Designing a minibinder against a Selaginella thioesterase domain-containing protein

The target is a thioesterase domain-containing protein from Selaginella moellendorffii, possibly one domain of it. Its site combines a strand edge (Lys22 to Thr27), nonpolar helix residues including Leu13 and Met63, and a loop bearing Lys70 and Trp71. The 75-residue binder pairs its first strand with that edge and lays its first helix alongside. Every structure and effect described here is computed, not measured.

Target: MEESSSDQHISGLAVLDYIGFKLTSATPEGVHGTFVVSRNSCQPFGVLHGGVSAFIAEAVASMGAQIASKWERVAGIELNINHLRAVPLGHRVTVDALPLLVGRRIQVWEVKLWAPPASSSSSSSDSSSDPSSTNSSVIAVSRVTLVVGLPNASKGAHFKDVVAARAKL

Starting binder: DKDDDMTPTIVGELDKDGNVNINIIIEVKDDGDVDDDDIAEAVEKAIGRGKFLASMFDDDDDAIVNITVTVVRIN

In silico complex, binder last:
Amino acid sequence: MEESSSDQHISGLAVLDYIGFKLTSATPEGVHGTFVVSRNSCQPFGVLHGGVSAFIAEAVASMGAQIASKWERVAGIELNINHLRAVPLGHRVTVDALPLLVGRRIQVWEVKLWAPPASSSSSSSDSSSDPSSTNSSVIAVSRVTLVVGLPNASKGAHFKDVVAARAKL
Amino acid sequence: DKDDDMTPTIVGELDKDGNVNINIIIEVKDDGDVDDDDIAEAVEKAIGRGKFLASMFDDDDDAIVNITVTVVRIN
Repeated sequence: MEESSSDQHISGLAVLDYIGFKLTSATPEGVHGTFVVSRNSCQPFGVLHGGVSAFIAEAVASMGAQIASKWERVAGIELNINHLRAVPLGHRVTVDALPLLVGRRIQVWEVKLWAPPASSSSSSSDSSSDPSSTNSSVIAVSRVTLVVGLPNASKGAHFKDVVAARAKL
Repeated sequence: DKDDDMTPTIVGELDKDGNVNINIIIEVKDDGDVDDDDIAEAVEKAIGRGKFLASMFDDDDDAIVNITVTVVRIN
């Protein structure tokens, strides 16, 4: 049985393509990207599916952890997410993943998703030339915990191996 | 381990012109255990990872992808 190069795969790449997610920056200091809410990412009522938000959060956090660990293998072991605002079909979402903890074995990343306010009505007066006018608000906040330095993703990579790797800390 | 002797930093950014810039830095420890064939293999692997990372930035056929590799020997 040959070791595959599957440990270089980023889990869920095909799903990210299906969603239309694209990176804009990927460094140890942050992973950033964007997508437009489409039929591939909507729930039945025409707003972004919360499960898609969670999937993106884990994917970008895992990518950040992999980069920050100098391309060691990582695996997400916990994800939480708060869904704060609905985003309709056709709207652009910005995704920002920032590290909270970059340890030798454990990393924690915070992922925020942003979208423009649902409406900036044309009835709003433009009486201010204030450059601080924002066009984005937070739609979801997530924290993702990842383990670094896992064994190769061969057939022998089981839950026991993940627990044993953590126990060595 | 030879893997401990060479550490890759592989990052990507989209610039304001819409080009994808992948920067690869391979730091090689100056302890004498790493030969040129090892460095060449590490560079080849890092380029593959950089191309994979680049593929996630843009699906526009007109986008330019720039990959820069720097090998730095650490004393």

Mutations always name binder residues, and the parent is the best design so far.

1. Problem: Loop residue Thr7 has no steady contact, while helix residue Arg49 rests on target Trp71. Does Thr7Lys/Arg49His favour binding or disfavour it?

Solution: It is predicted to favour it, and this mutant becomes the parent. Lys7 meets target Lys70 and forms a salt bridge with Glu72. His49 stays on Trp71, though binder Thr9 loses its hydrogen bond to Lys70. The charge pair plausibly helps, but neither mutation is tested alone.

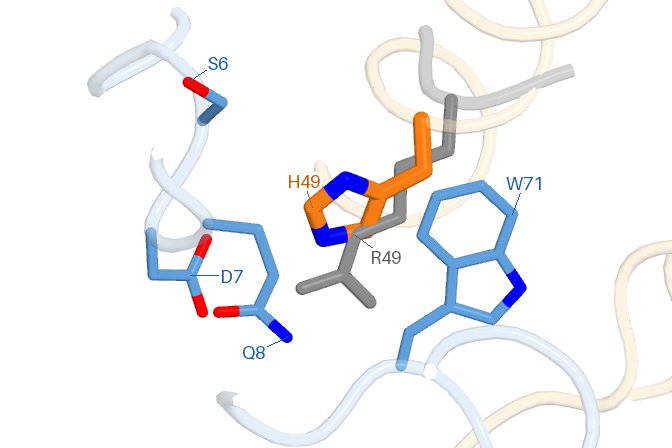
Arg49His near target Gln8 and Trp71, with the old side chain gray, the new one orange and target residues blue. Throughout, dashed lines are the polar contacts of just the one model drawn; some don't hold up in repeat predictions, and the text doesn't count them.

2. Problem: Loop residue Pro8 grazes target Lys70 and Trp71, and His49 lies against Trp71. Does Pro8Leu/His49Trp weaken or strengthen the binder's grip?

Solution: It greatly weakens the predicted grip. Both new residues touch Trp71, but the binder shifts and loses its salt bridges to target Glu72 and Lys22. The larger side chains may crowd this corner.

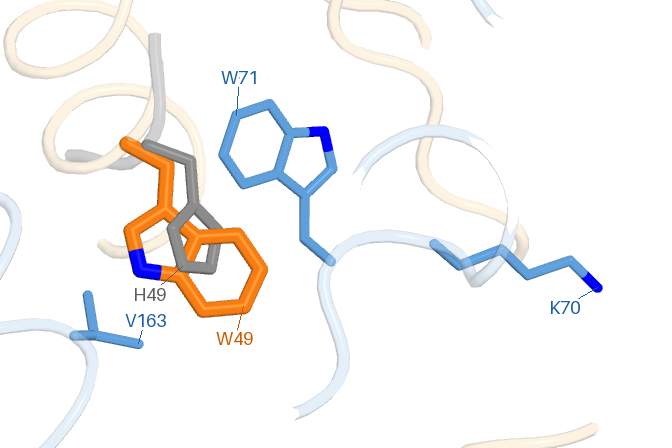
His49Trp near target Lys70, Trp71 and Val163, with the old binder overlaid on the new pose.

3. Problem: Helix residue Lys45 has no lasting contact, and loop residue Phe57 covers target Leu23, Thr24 and Ser25. Should Lys45Arg/Phe57Val bind worse than the parent?

Solution: Yes, far worse in the prediction. Arg45 finds no steady partner and Val57 reaches only Leu23. The pose moves, and binder Ile10 loses its backbone hydrogen bond to target Trp71. Valine is probably too small to cover the strand.

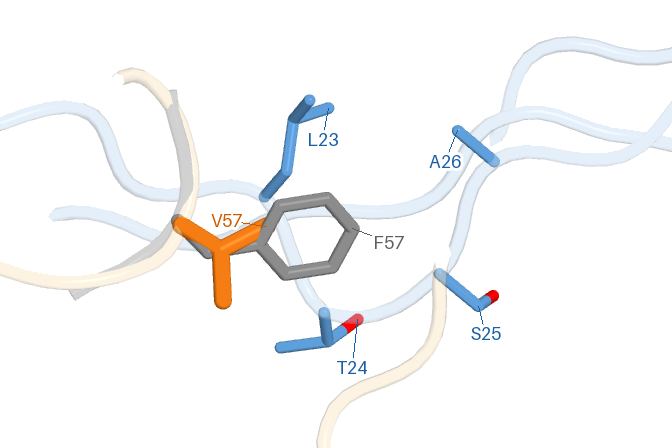
Phe57Val beside target Leu23 to Ala26.

4. Problem: Strand residue Leu14 pairs with target Thr24. Helix residue Met56 nestles among target Leu13, Leu16, Leu23 and Met63, hydrogen-bonding to Leu23 backbone to backbone. Does Leu14Lys/Met56Phe undermine what the parent does well?

Solution: No, predicted binding keeps pace, and the parent stays. Both positions retain their contacts despite a shifted pose. Backbone pairing needs no particular side chain, and phenylalanine seems to suit methionine's nonpolar pocket.

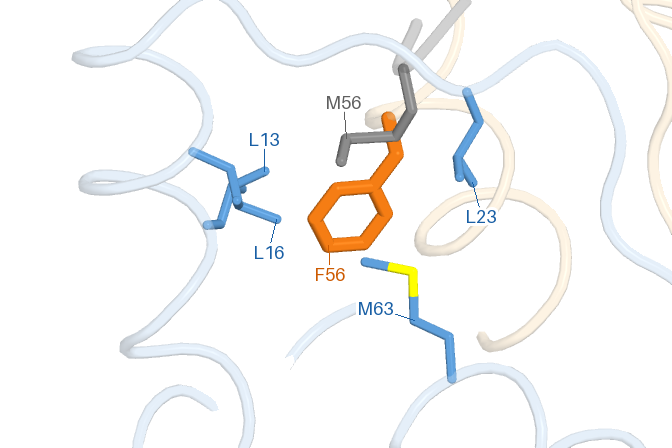
Met56Phe among target Leu13, Leu16, Leu23 and Met63.

5. Problem: Pro8 brushes target Lys70 and Trp71, and helix residue Phe52 brushes target Leu13. Does Pro8Ile/Phe52Ile favour binding or disfavour it?

Solution: It strongly disfavours predicted binding. The isoleucines only skim Lys70 and Leu13. As the pose changes, binder Asp3 gains a backbone hydrogen bond to Lys70, but the Lys7 salt bridge and Ile10 hydrogen bond disappear. Proline's rigidity may help position the loop, though losing the aromatic ring could also matter.

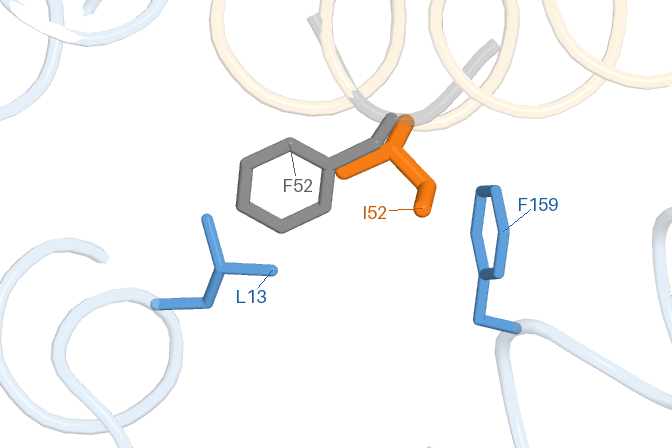
Phe52Ile near target Leu13 and Phe159, with the old binder overlaid on the new pose.

6. Problem: Strand residue Ile10 touches target Trp71 and hydrogen-bonds to it through the backbone. Helix residue Leu53 contacts target Ala26, Met63 and Trp71. Does Ile10Met/Leu53Trp loosen or tighten the grip?

Solution: It loosens the modelled grip considerably. Met10 touches Ile67 and Trp71 without the hydrogen bond, while Trp53 meets target Leu23, Met63 and Ile67. The binder moves, perhaps because tryptophan is too bulky here.

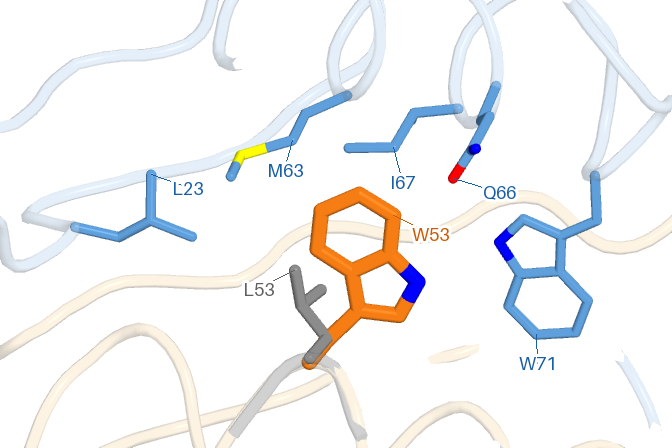
Leu53Trp among target Leu23, Met63, Ile67 and Trp71, with the old binder overlaid on the new pose.

7. Problem: Leu14 pairs with target Thr24, and Met56 occupies the pocket around target Leu23. Should Leu14Phe/Met56Ser bind worse than the parent?

Solution: Yes, it is expected to bind much worse. The binder cannot be placed reliably, so its contacts are unknown. Small, polar serine would probably leave the pocket unfilled, although Phe14 may share the blame.

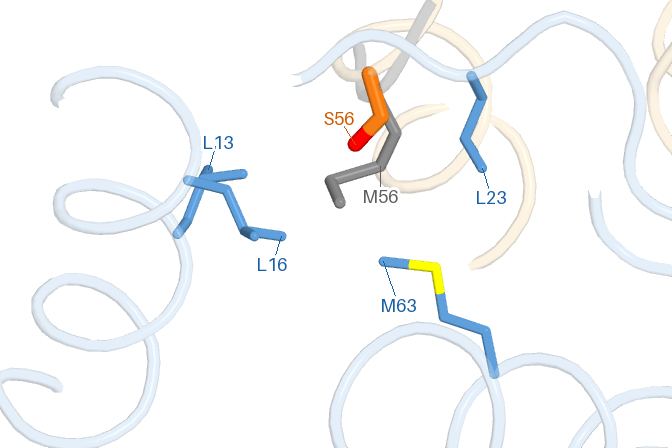
Met56Ser with target Leu13, Leu16, Leu23 and Met63.

8. Problem: Strand residue Val11 touches target Thr27, and Phe57 spans target Leu23 to Ser25. Does Val11Ile/Phe57Ala undermine the parent's interface?

Solution: Yes, predicted binding suffers badly, and no trustworthy arrangement emerges. Isoleucine adds just one carbon whereas alanine removes a whole ring, making position 57 the likelier cause.

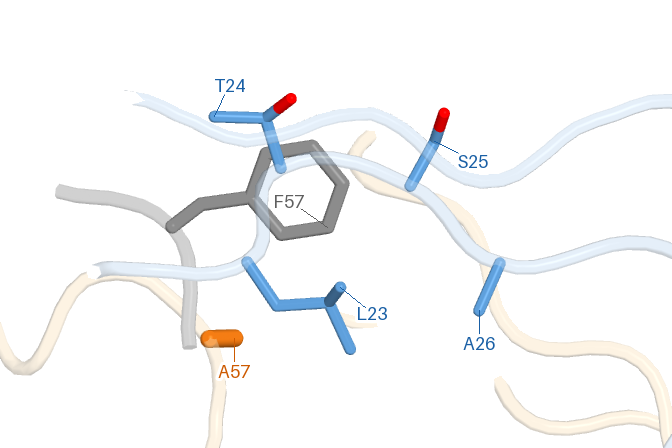
Phe57Ala with target Leu23 to Ala26.

9. Problem: Strand residue Glu13 touches target Ser25, and loop residue Asp59 forms a salt bridge with target Lys22. Does Glu13Arg/Asp59Val favour binding or disfavour it?

Solution: Neither, the prediction suggests, so the parent stays. Arg13 skims target Thr24, Ser25 and Thr27. Val59 loses contact, while binder Asp58 settles against Lys22. That salt bridge appears dispensable, perhaps because the neighbouring aspartate compensates.

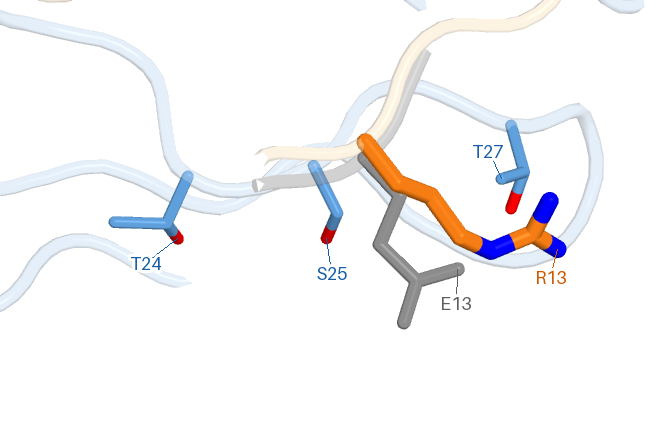
Glu13Arg beside target Thr24, Ser25 and Thr27.

10. Problem: Ile10 lies against target Trp71, with a backbone hydrogen bond to it, and Glu13 touches target Ser25. Does Ile10Glu/Glu13Arg weaken or strengthen the grip?

Solution: It weakens the computed grip sharply. Glu10 still touches and hydrogen-bonds to Trp71, and Arg13 again skims the strand. Since mutant 9 tolerates Arg13, suspicion falls on Glu10, whose charge may be costly to bury against an aromatic ring.

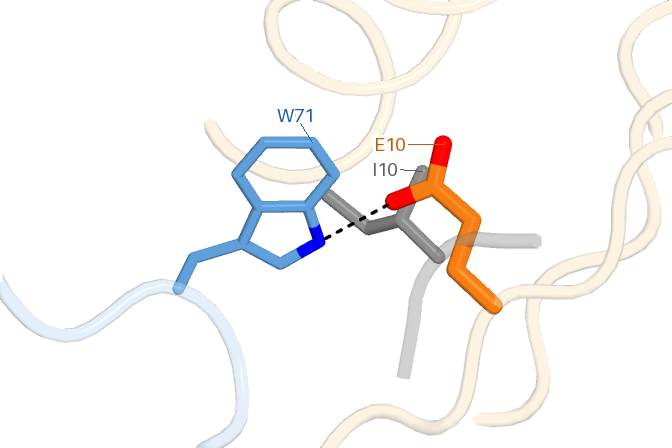
Ile10Glu against target Trp71.

11. Problem: Pro8 lightly touches target Lys70 and Trp71, and Phe57 covers target Leu23 to Ser25. Should Pro8Ala/Phe57Met bind worse than the parent?

Solution: Yes, predicted binding is worse. Ala8 keeps the light contacts, and Met57 reaches Leu23, Ser25 and target Ala26. Both salt bridges vanish, as does binder Met56's contact with target Met63. Replacing two rigid rings may loosen the interface.

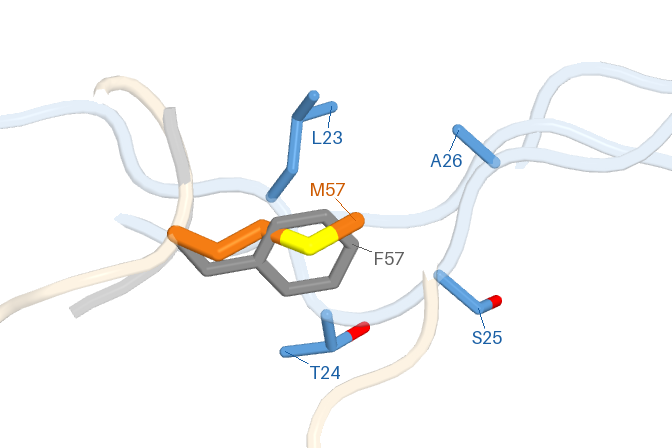
Phe57Met beside target Leu23 to Ala26.

12. Problem: Val11 touches target Thr27, and its strand neighbour Gly12 pairs with the backbone of target Ala26. Does Val11Arg/Gly12Ala undermine what the parent does well?

Solution: No, it builds on it in the prediction and becomes the parent. Arg11 lies along target Thr27 and Pro28 and forms a salt bridge with Glu29, while Ala12 keeps the pairing. Binder Glu13, Phe52 and Leu53 gain contacts with target Thr27, His9 and Ile67 respectively, though Ile10 loses its hydrogen bond. The new charge pair and a stiffer strand could both contribute.

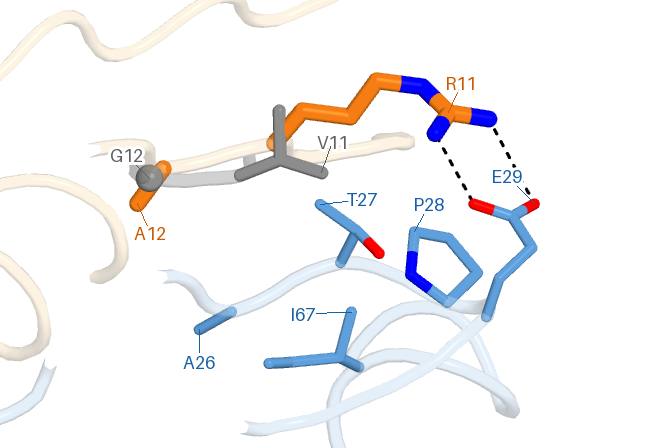
Val11Arg/Gly12Ala near target Ala26 to Glu29 and Ile67.

13. Problem: Met56 contacts target Leu13, Leu23 and Met63, and loop residue Asp58 grazes target Lys22. Does Met56Phe/Asp58Glu favour binding or disfavour it?

Solution: Neither, it seems from the modelling, and the parent stays. Phe56 keeps those contacts and adds target Leu16, while Glu58 remains marginal. Methionine apparently fills the pocket well enough.

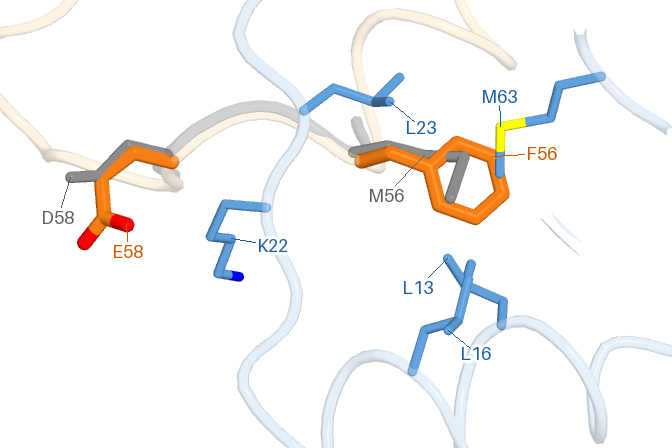
Met56Phe/Asp58Glu near target Leu13, Leu16, Lys22, Leu23 and Met63.

14. Problem: Loop residue Asp5 has no steady partner, and Met56 sits among target Leu13, Leu23 and Met63. Does Asp5Lys/Met56Phe weaken or strengthen the grip?

Solution: Neither, the predicted grip is essentially unchanged, and the parent stays. Phe56 again adds target Leu16, while binder Phe52 leaves target His9. Lys5 finds no partner either, which may explain why reversing the charge matters little.

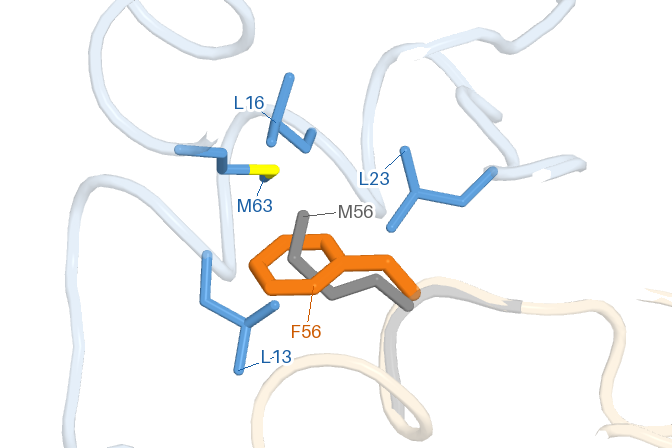
Met56Phe among target Leu13, Leu16, Leu23 and Met63.

15. Problem: Pro8 brushes target Lys70 and Trp71, and Asp58 brushes target Lys22. Should Pro8Leu/Asp58Glu bind worse than the parent?

Solution: Yes, it is modelled as worse. Leu8 presses against Lys70 and binder His49 gains a hydrogen bond to Trp71, but Lys7 loses target Lys70 and Glu72. Mutant 13 tolerates Glu58, which points to the missing proline. Every replacement of Pro8 coincides with losing the Lys7 salt bridge.

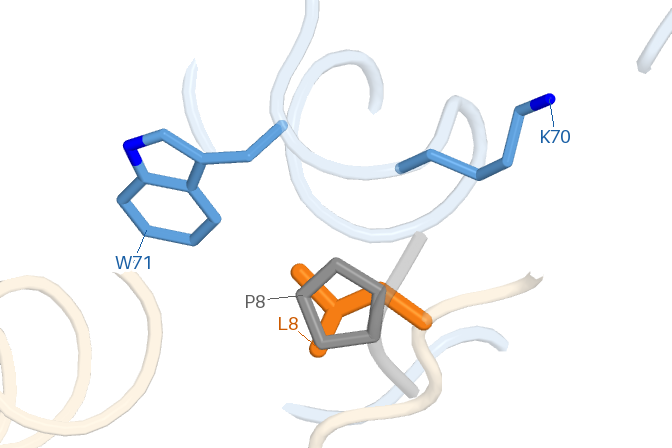
Pro8Leu beside target Lys70 and Trp71.

16. Problem: Ala12 pairs with target Ala26, and His49 rests on target Trp71. Does Ala12Gly/His49Phe undermine the parent's interface?

Solution: Yes, predicted binding declines. Gly12 keeps the pairing, and Phe49 reaches target Gln66 and Ile67 as well as Trp71. The pose shifts, bringing binder Asp3 and Pro8 against target Lys70 but breaking the Lys7 salt bridge. Either the larger ring or a more flexible strand could be responsible.

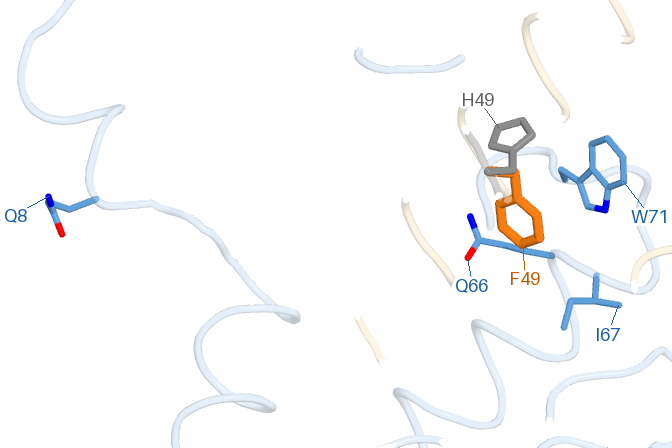
His49Phe near target Gln8, Gln66, Ile67 and Trp71.

17. Problem: His49 touches target Trp71, and Phe57 covers target Leu23 to Ser25. Does His49Trp/Phe57Leu favour binding or disfavour it?

Solution: It heavily disfavours computed binding. Trp49 stays on Trp71, Leu57 no longer reaches Ser25, and binder Phe52 loses target His9 and Trp71. Crowding at 49 and thinner coverage at 57 are both plausible causes.

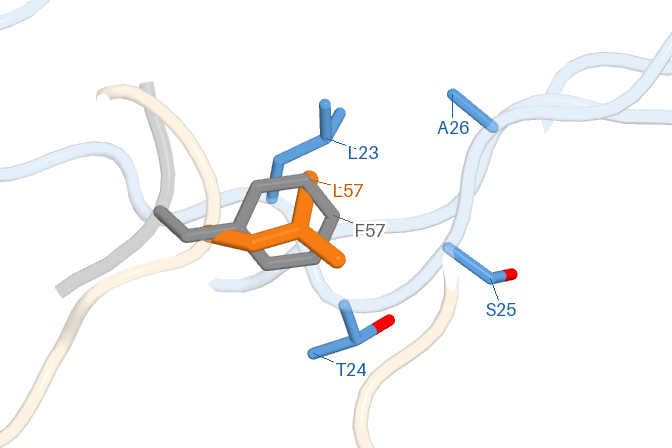
Phe57Leu beside target Leu23 to Ala26.

18. Problem: Ile10 and His49 both lie against target Trp71. Does Ile10Met/His49Trp weaken or strengthen the grip?

Solution: It weakens the expected grip greatly. Both replacements still touch Trp71, but binder Phe52 again loses target His9 and Trp71. Trp49 may displace it, although Met10 also appears in another poor mutant, so the blame cannot be divided.

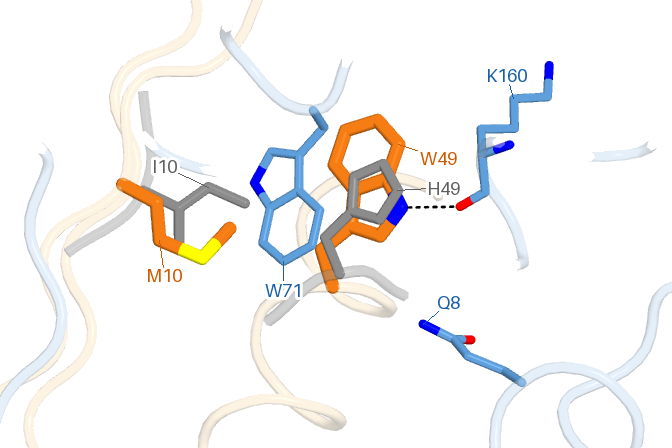
Ile10Met/His49Trp near target Gln8, Trp71 and Lys160.

The best design overall is mutant 12, carrying Thr7Lys/Val11Arg/Gly12Ala/Arg49His. It is predicted to bind better than the starting design, with a confidently modelled interface.

Final binder: DKDDDMKPTIRAELDKDGNVNINIIIEVKDDGDVDDDDIAEAVEKAIGHGKFLASMFDDDDDAIVNITVTVVRIN

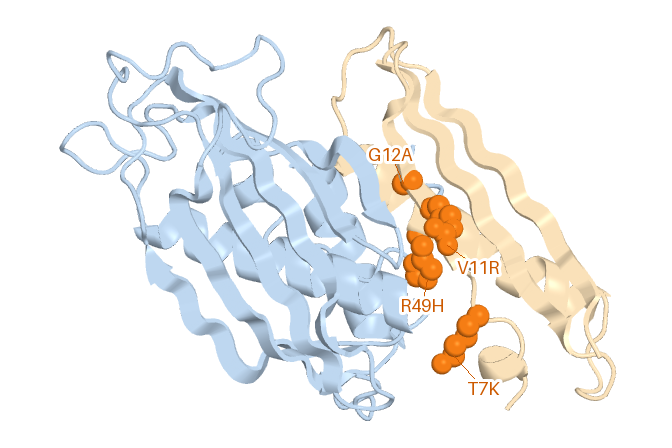
The final complex, with the target pale blue, the binder pale orange and side chains that differ from the start as orange spheres.

What does this target want? Because mutations come in pairs, preferences at single positions are inferences. The predictions favour backbone pairing of binder positions 12 and 14 with target Ala26 and Thr24, flanked by positive side chains: Lys7 for target Glu72 and Arg11 for target Glu29. Pro8 seems to support the former bridge.

They also favour a closely fitted, largely nonpolar face, with binder Ile10, His49, Phe52 and Leu53 around target Trp71, methionine or phenylalanine at 56 in the Leu23 pocket, and Phe57 across the target strand. Binder positions 5, 13, 58 and 59 tolerate the changes tried. The predictions argue against replacing Pro8 or Ile10, putting larger aromatic rings at 49 or 53, and shrinking 52, 56 or 57.